User: How can a small protein hold a site where greasy side chains sit among polar amides and acids, which are costly to strip of water? The target is a DUF4019 domain-containing protein from Janthinobacterium, possibly a single domain of it, and the binder is a 66-residue minibinder.

Target: MKKIGLLSLAVLLGACDIHFGSFANDWKTADAATDVFHQYAAQGKFSAMYGMGSALMKQQQTEQEFVQAAEQGMQIYGPMKVARQLRAACFPNQVRLLYQTDFQNGKATEKLVWQVRGNKAELISYQVEPGEVDLDSLPDSSCSK

Starting binder: GFFFFFFEDPDYFFFFFFKKEKGKFKAKAIAKKNGVEKTYEIEDADPKELIRFLERVVREFRRLRQ

Advisor: It has to cover the nonpolar surfaces while leaving polar groups water or a partner. Here the binder's strands and helix face a target helix bearing Gln72, Ile76 and Tyr77, a loop bearing Asn105, and a strand ending in Glu129 and Pro130. Every structure and binding change described here is computed, not measured.

User: Binder Arg62, on the helix, forms a salt bridge with target Glu129. How does p.Arg62Lys compare with the starting sequence?

Advisor: It probably matches it. Lysine keeps the salt bridge, so either positive side chain seems to serve in this setting. The start remains the parent sequence, the best design so far, on which each variant is built.

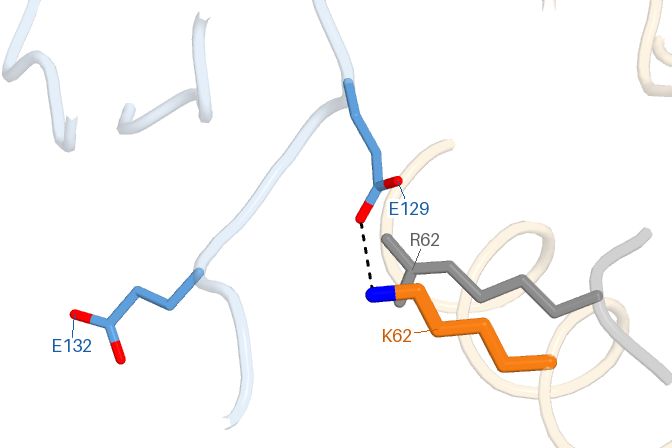
The p.Arg62Lys replacement near target Glu129 and Glu132, with the old side chain gray, the new one orange and target residues blue. Here and below, any dashes link polar atoms that lie close in one sampled model; the description keeps to bonds found in a majority of the models.

User: Val58, on the binder's helix, rests against target Pro130. Does p.Val58Trp enhance binding?

Advisor: Yes, it is predicted to. Tryptophan reaches target Glu129 as well as Pro130, and the binder shifts so that its Phe4 meets both. The broad indole ring probably covers surface that valine cannot reach. This becomes the parent sequence.

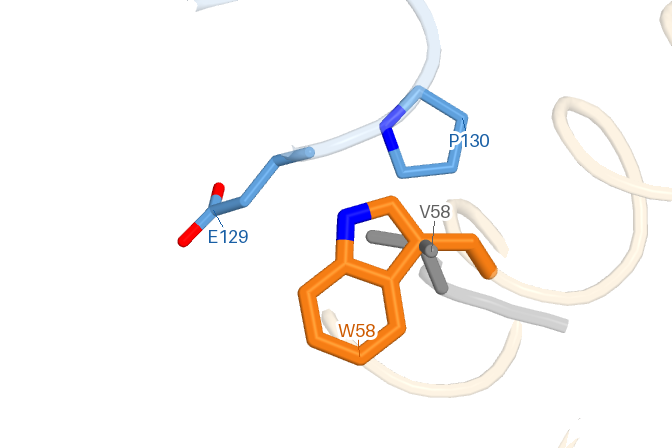
The p.Val58Trp replacement beside target Glu129 and Pro130.

User: Binder Pro10, in a loop, and Phe61, on the helix, make no lasting target contact. Do p.Pro10Gly and p.Phe61Tyr together favour binding?

Advisor: They favour it in the model, and both are carried forward. Neither new residue settles against the target, though binder Phe17 gains target Gln72 and Ile76 while binder Phe18 leaves Ile76. The effect may be indirect, and neither replacement can be credited alone.

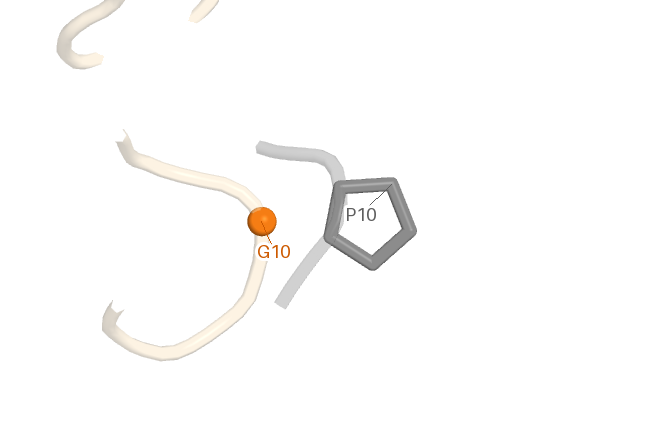
The p.Pro10Gly replacement, with no target residue close enough to draw.

User: Binder Phe2, in a loop, touches target Gln72 and hydrogen-bonds to it through the backbone. On the binder's helix, Ile51 meets target Ile76, Tyr77 and Asn105, and Glu55 meets target Gly131. Do p.Phe2Pro, p.Ile51Val and p.Glu55Asp weaken or strengthen the grip?

Advisor: They strengthen the predicted grip, and all three enter the parent sequence. Binder Pro2 loses the contact, Val51 keeps the same partners, and Asp55 only grazes target Pro130 and Gly131. Binder Phe18 takes over from Phe17 at target Gln72 and Ile76, and binder Pro47 moves from target Asn105 to Ile76. Shorter side chains may let the helix seat better, but the contributions cannot be separated.

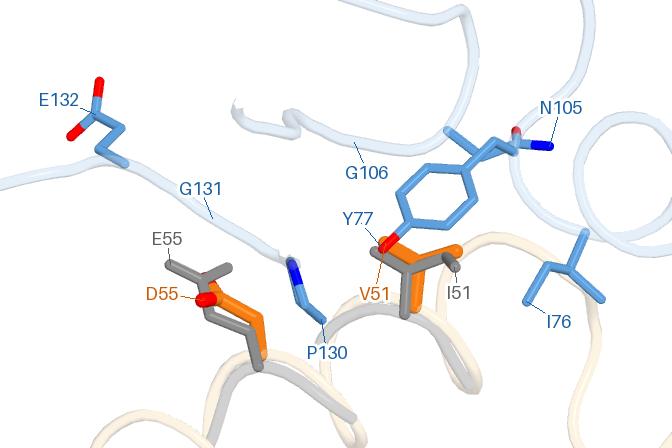
The p.Ile51Val and p.Glu55Asp replacements near target Ile76, Tyr77, Asn105, Pro130 and Gly131.

User: Phe3, on the binder's first strand, now lies against target Gln72, Gly73, Ile76 and Tyr77, while Pro47 and Leu50 on its helix touch target Ile76. Could p.Phe3Leu, p.Pro47Tyr and p.Leu50Arg weaken the interaction?

Advisor: Yes, they likely weaken it greatly, and no reliable bound arrangement emerges. Losing an aromatic ring, adding bulk and putting a charge beside target Ile76 could each spoil this nonpolar cluster. The parent sequence stays.

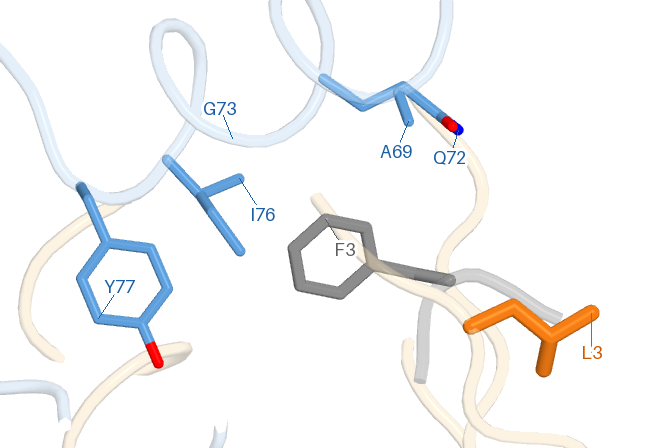
The p.Phe3Leu replacement, overlaid on the parent pose, near target Gln72, Gly73, Ile76 and Tyr77.

User: Phe15, on the binder's second strand, has no stable target contact. Which binds more strongly, p.Phe15Lys or the parent sequence?

Advisor: The parent sequence, by a wide predicted margin. Lysine makes no steady contact either, but the binder moves, with its Phe4 leaving target Glu129 and Pro130 and its Pro47 trading target Ile76 for Asn105. Phenylalanine may support the binder's own fold.

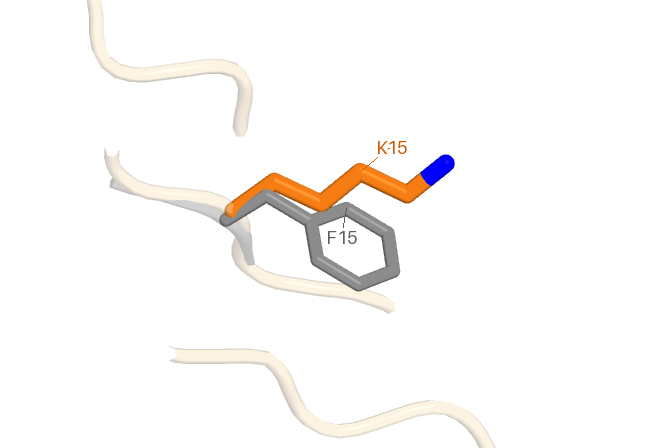
The p.Phe15Lys replacement, with the parent overlaid on the new pose and no target residue close enough to draw.

User: Arg65, near the end of the binder's helix, also lacks a steady target contact. How does p.Arg65Gly compare?

Advisor: It probably underperforms the parent sequence. Glycine stays clear of the target, yet the pose changes. Binder Phe3 loses target Gln72 and Ile76, and binder Phe4 loses target Glu129, although binder Leu54 gains target Tyr77. Flexible glycine may fray the helix end.

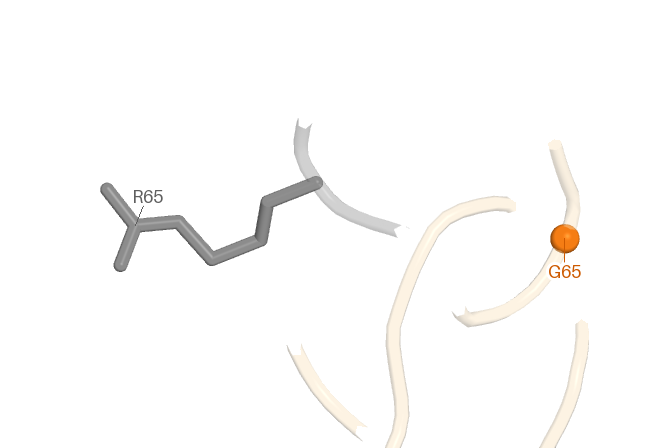
The p.Arg65Gly replacement, with the parent overlaid on the new pose and no target residue close enough to draw.

User: Binder Pro47 touches target Ile76, binder Asp55 grazes target Pro130 and Gly131, and binder Arg62 pairs with target Glu129. Do p.Pro47Ala, p.Asp55Glu and p.Arg62Lys enhance binding?

Advisor: No, predicted binding falls sharply. Alanine keeps its contact and glutamate rests on target Pro130 and Gly131, but lysine hardly reaches target Glu129. Binder Phe3 also loses target Gln72 and Ile76. The missing salt bridge may contribute.

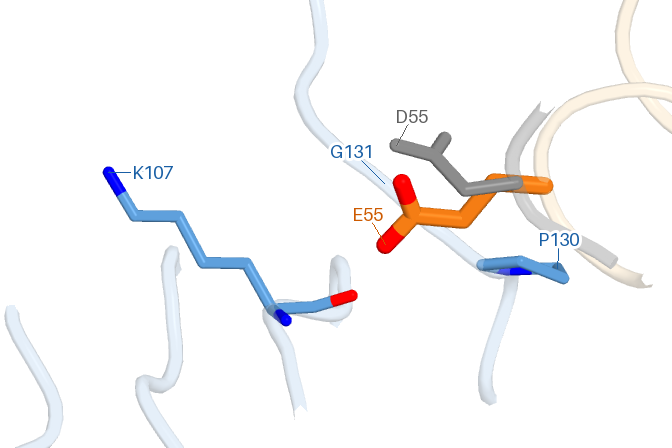
The p.Asp55Glu replacement near target Lys107, Pro130 and Gly131.

User: Starting from those same parent contacts, do p.Pro47Ala and p.Asp55Glu favour binding with Arg62 left in place?

Advisor: They disfavour it in the model, though less severely. Alanine still touches target Ile76, and glutamate meets target Pro130 and Gly131 and hydrogen-bonds to the backbone of target Lys107. However, the binder shifts, its Phe3 losing target Tyr77 and its Phe4 losing target Glu129. The milder drop suggests arginine suits position 62 better here, although lysine is tolerated in the starting design.

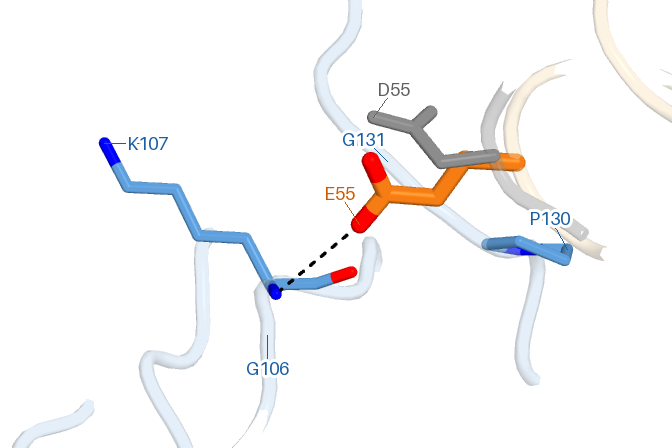
The p.Asp55Glu replacement near target Gly106, Lys107, Pro130 and Gly131.

User: Phe4, on the binder's first strand, covers target Glu129 and Pro130. Binder Val51 meets target Ile76, Tyr77 and Asn105, and binder Arg62 pairs with target Glu129. What do p.Phe4Arg, p.Val51Glu and p.Arg62Lys do to the grip?

Advisor: They are expected to weaken it drastically, and no credible complex is found. Putting charges at two nonpolar contact positions plausibly costs too much in lost hydration, though no single replacement can be blamed.

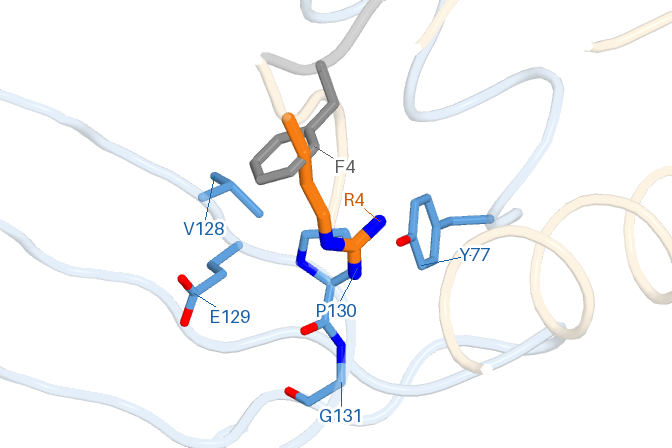
The p.Phe4Arg replacement, overlaid on the parent pose, near target Tyr77, Glu129 and Pro130.

User: Lys19, on the binder's second strand, makes no persistent target contact. Could p.Lys19Tyr weaken the interaction?

Advisor: Yes, it likely weakens it a great deal. Tyrosine finds no steady partner, and the binder repositions so that its Phe3 loses target Gly73, Ile76 and Tyr77. The contacts do not explain why it moves.

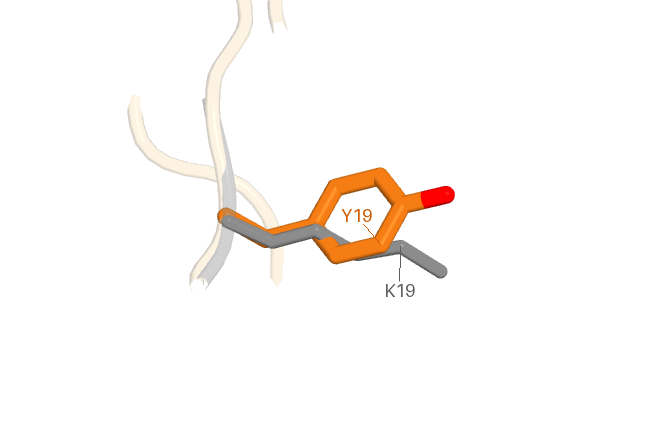
The p.Lys19Tyr replacement, with the parent overlaid on the new pose and no target residue close enough to draw.

User: Lys48, early in the binder's helix, leans on target Asn105. How does p.Lys48Asn rank against the parent sequence?

Advisor: The parent sequence is predicted to bind far more strongly, and the variant has no dependable placement. Lysine's long chain may provide packing against the target loop that asparagine cannot supply.

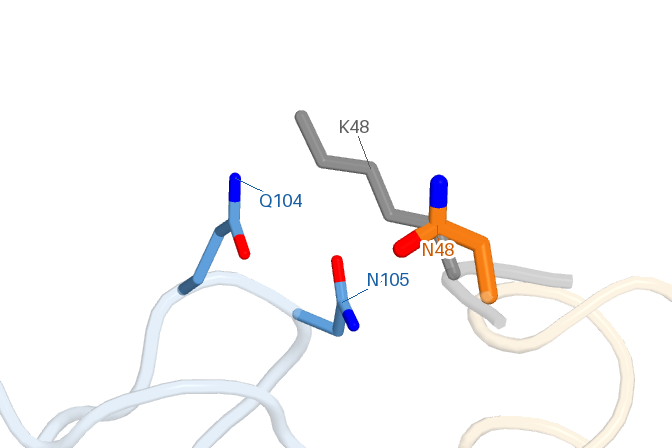
The p.Lys48Asn replacement near target Gln104 and Asn105.

User: Phe18, on the binder's second strand, touches target Gln72 and Ile76. Binder Asp55 grazes target Pro130 and Gly131, and binder Trp58 covers target Glu129 and Pro130. How do p.Phe18His, p.Asp55His and p.Trp58Arg compare?

Advisor: They probably fall far below the parent sequence. Binder His18 disengages and Phe17 takes over its partners, while His55 touches target Gly131. Binder Arg58 keeps target Pro130 and forms a salt bridge with Glu129. That charge pair apparently cannot offset the combined changes, which remove two large nonpolar rings.

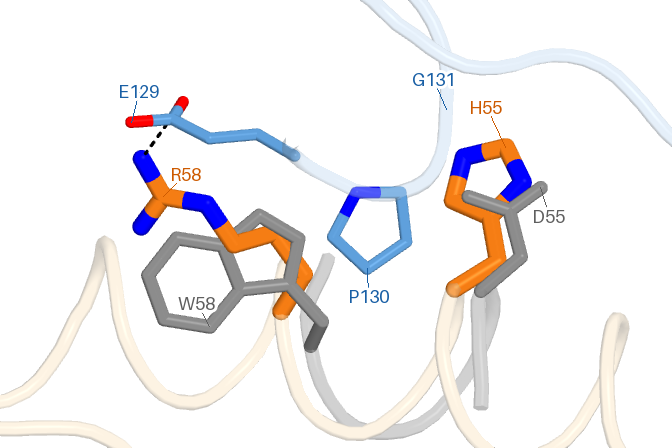
The p.Trp58Arg and p.Asp55His replacements near target Glu129, Pro130 and Gly131.

User: With binder Phe18 on target Gln72 and Ile76, does p.Phe18Tyr enhance binding?

Advisor: No, modelled binding drops steeply. Tyrosine keeps both partners and adds packing and a hydrogen bond with target Gln75. But the binder shifts, its Phe3 losing target Gly73 and Tyr77 and its Phe4 losing target Glu129. Accommodating the hydroxyl may pull the first strand out of place.

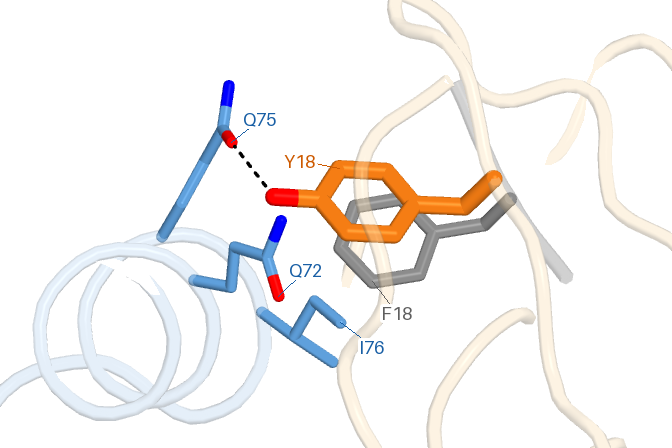
The p.Phe18Tyr replacement beside target Gln72, Gln75 and Ile76.

User: Binder Asp55 skims target Pro130 and Gly131, while Val57, on the same helix, has no steady target contact. Do p.Asp55Glu and p.Val57Thr favour binding?

Advisor: They are predicted to disfavour it. Glutamate touches target Gly131 and threonine stays unengaged. In the altered pose, binder Phe3 loses target Ile76 and Tyr77, and binder Phe4 loses target Glu129. Every return to Glu55 has fared worse, hinting that the shorter acid fits better, but other replacements always accompany it.

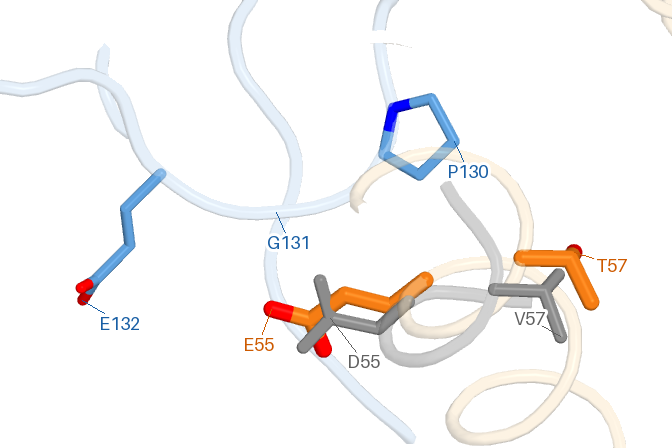
The p.Asp55Glu and p.Val57Thr replacements near target Pro130, Gly131 and Glu132.

User: Given that binder Lys48 rests on target Asn105, does p.Lys48Ser weaken or strengthen the grip?

Advisor: It weakens the computed grip severely. Serine hydrogen-bonds to target Asn105, but the binder moves and its Phe3 loses target Gly73, Ile76 and Tyr77. As with asparagine, a short polar group seems a poor substitute for lysine's reach or charge.

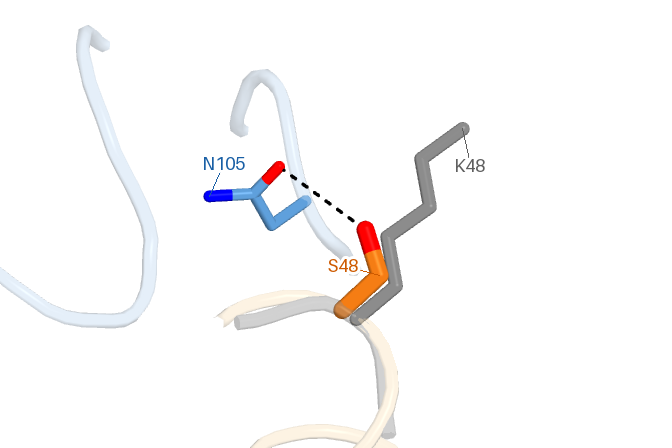
The p.Lys48Ser replacement near target Asn105, with the parent overlaid on the new pose.

User: Could p.Phe18Trp, replacing the binder ring that touches target Gln72 and Ile76, weaken the interaction?

Advisor: Yes, it likely weakens it substantially. Tryptophan keeps both partners and adds target Gln75, but binder Phe25 loses target Gln75 and Ile76, and binder Pro47 loses Ile76. The larger ring probably crowds out its neighbours. Like tyrosine, it reaches farther while contacts elsewhere suffer.

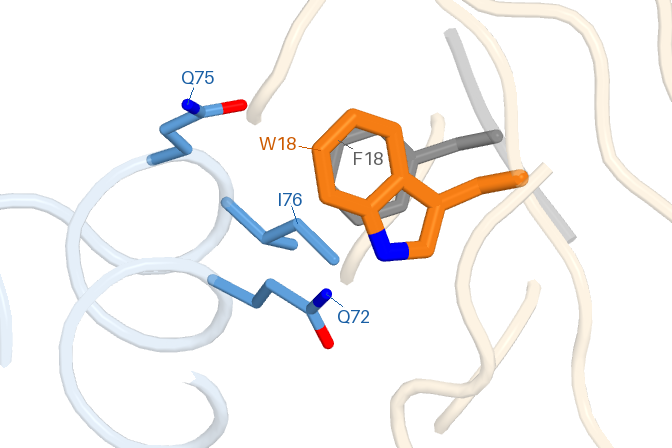
The p.Phe18Trp replacement beside target Gln72, Gln75 and Ile76.

User: Which design is best overall, and what does this target want?

Advisor: The parent sequence carrying p.Phe2Pro, p.Pro10Gly, p.Ile51Val, p.Glu55Asp, p.Val58Trp and p.Phe61Tyr is best. It is predicted to bind far better than the start, with a confidently modelled interface.

Final binder: GPFFFFFEDGDYFFFFFFKKEKGKFKAKAIAKKNGVEKTYEIEDADPKELVRFLDRVWREYRRLRQ

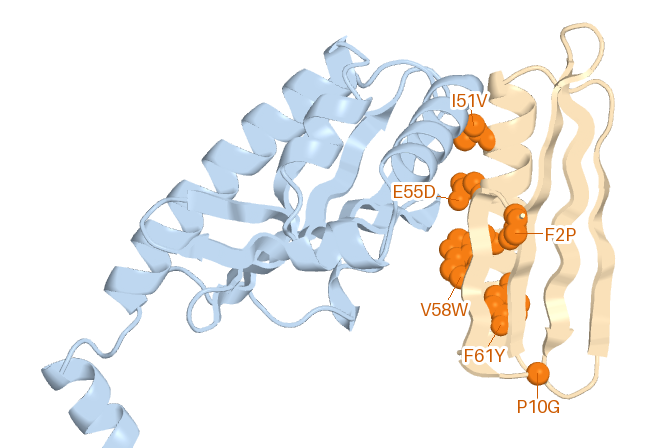
The final complex, with the target pale blue, the binder pale orange and side chains differing from the start as orange spheres.

The predictions favour nonpolar cover over two patches. Around target Ile76, binder Phe3, Phe18 and Phe25 supply aromatic rings, while Pro47, Leu50 and Val51 supply compact aliphatic surfaces. Around target Pro130, binder Phe4, Leu54 and Trp58 provide the cover, with the large ring at 58 the one improvement traceable to a single replacement. At the edges, they favour long, positive binder side chains: Lys48 against target Asn105 and Arg62 paired with target Glu129. Binder Asp55 is a more tentative preference.

They argue against enlarging binder Phe18, shortening Lys48 and, less certainly, putting charges at the nonpolar positions. Binder Phe15, Lys19 and Arg65 also seem worth keeping despite lacking steady target contacts. Above all, they discourage gaining a hydrogen bond at the expense of the packing that binder Phe3 and Phe4 provide.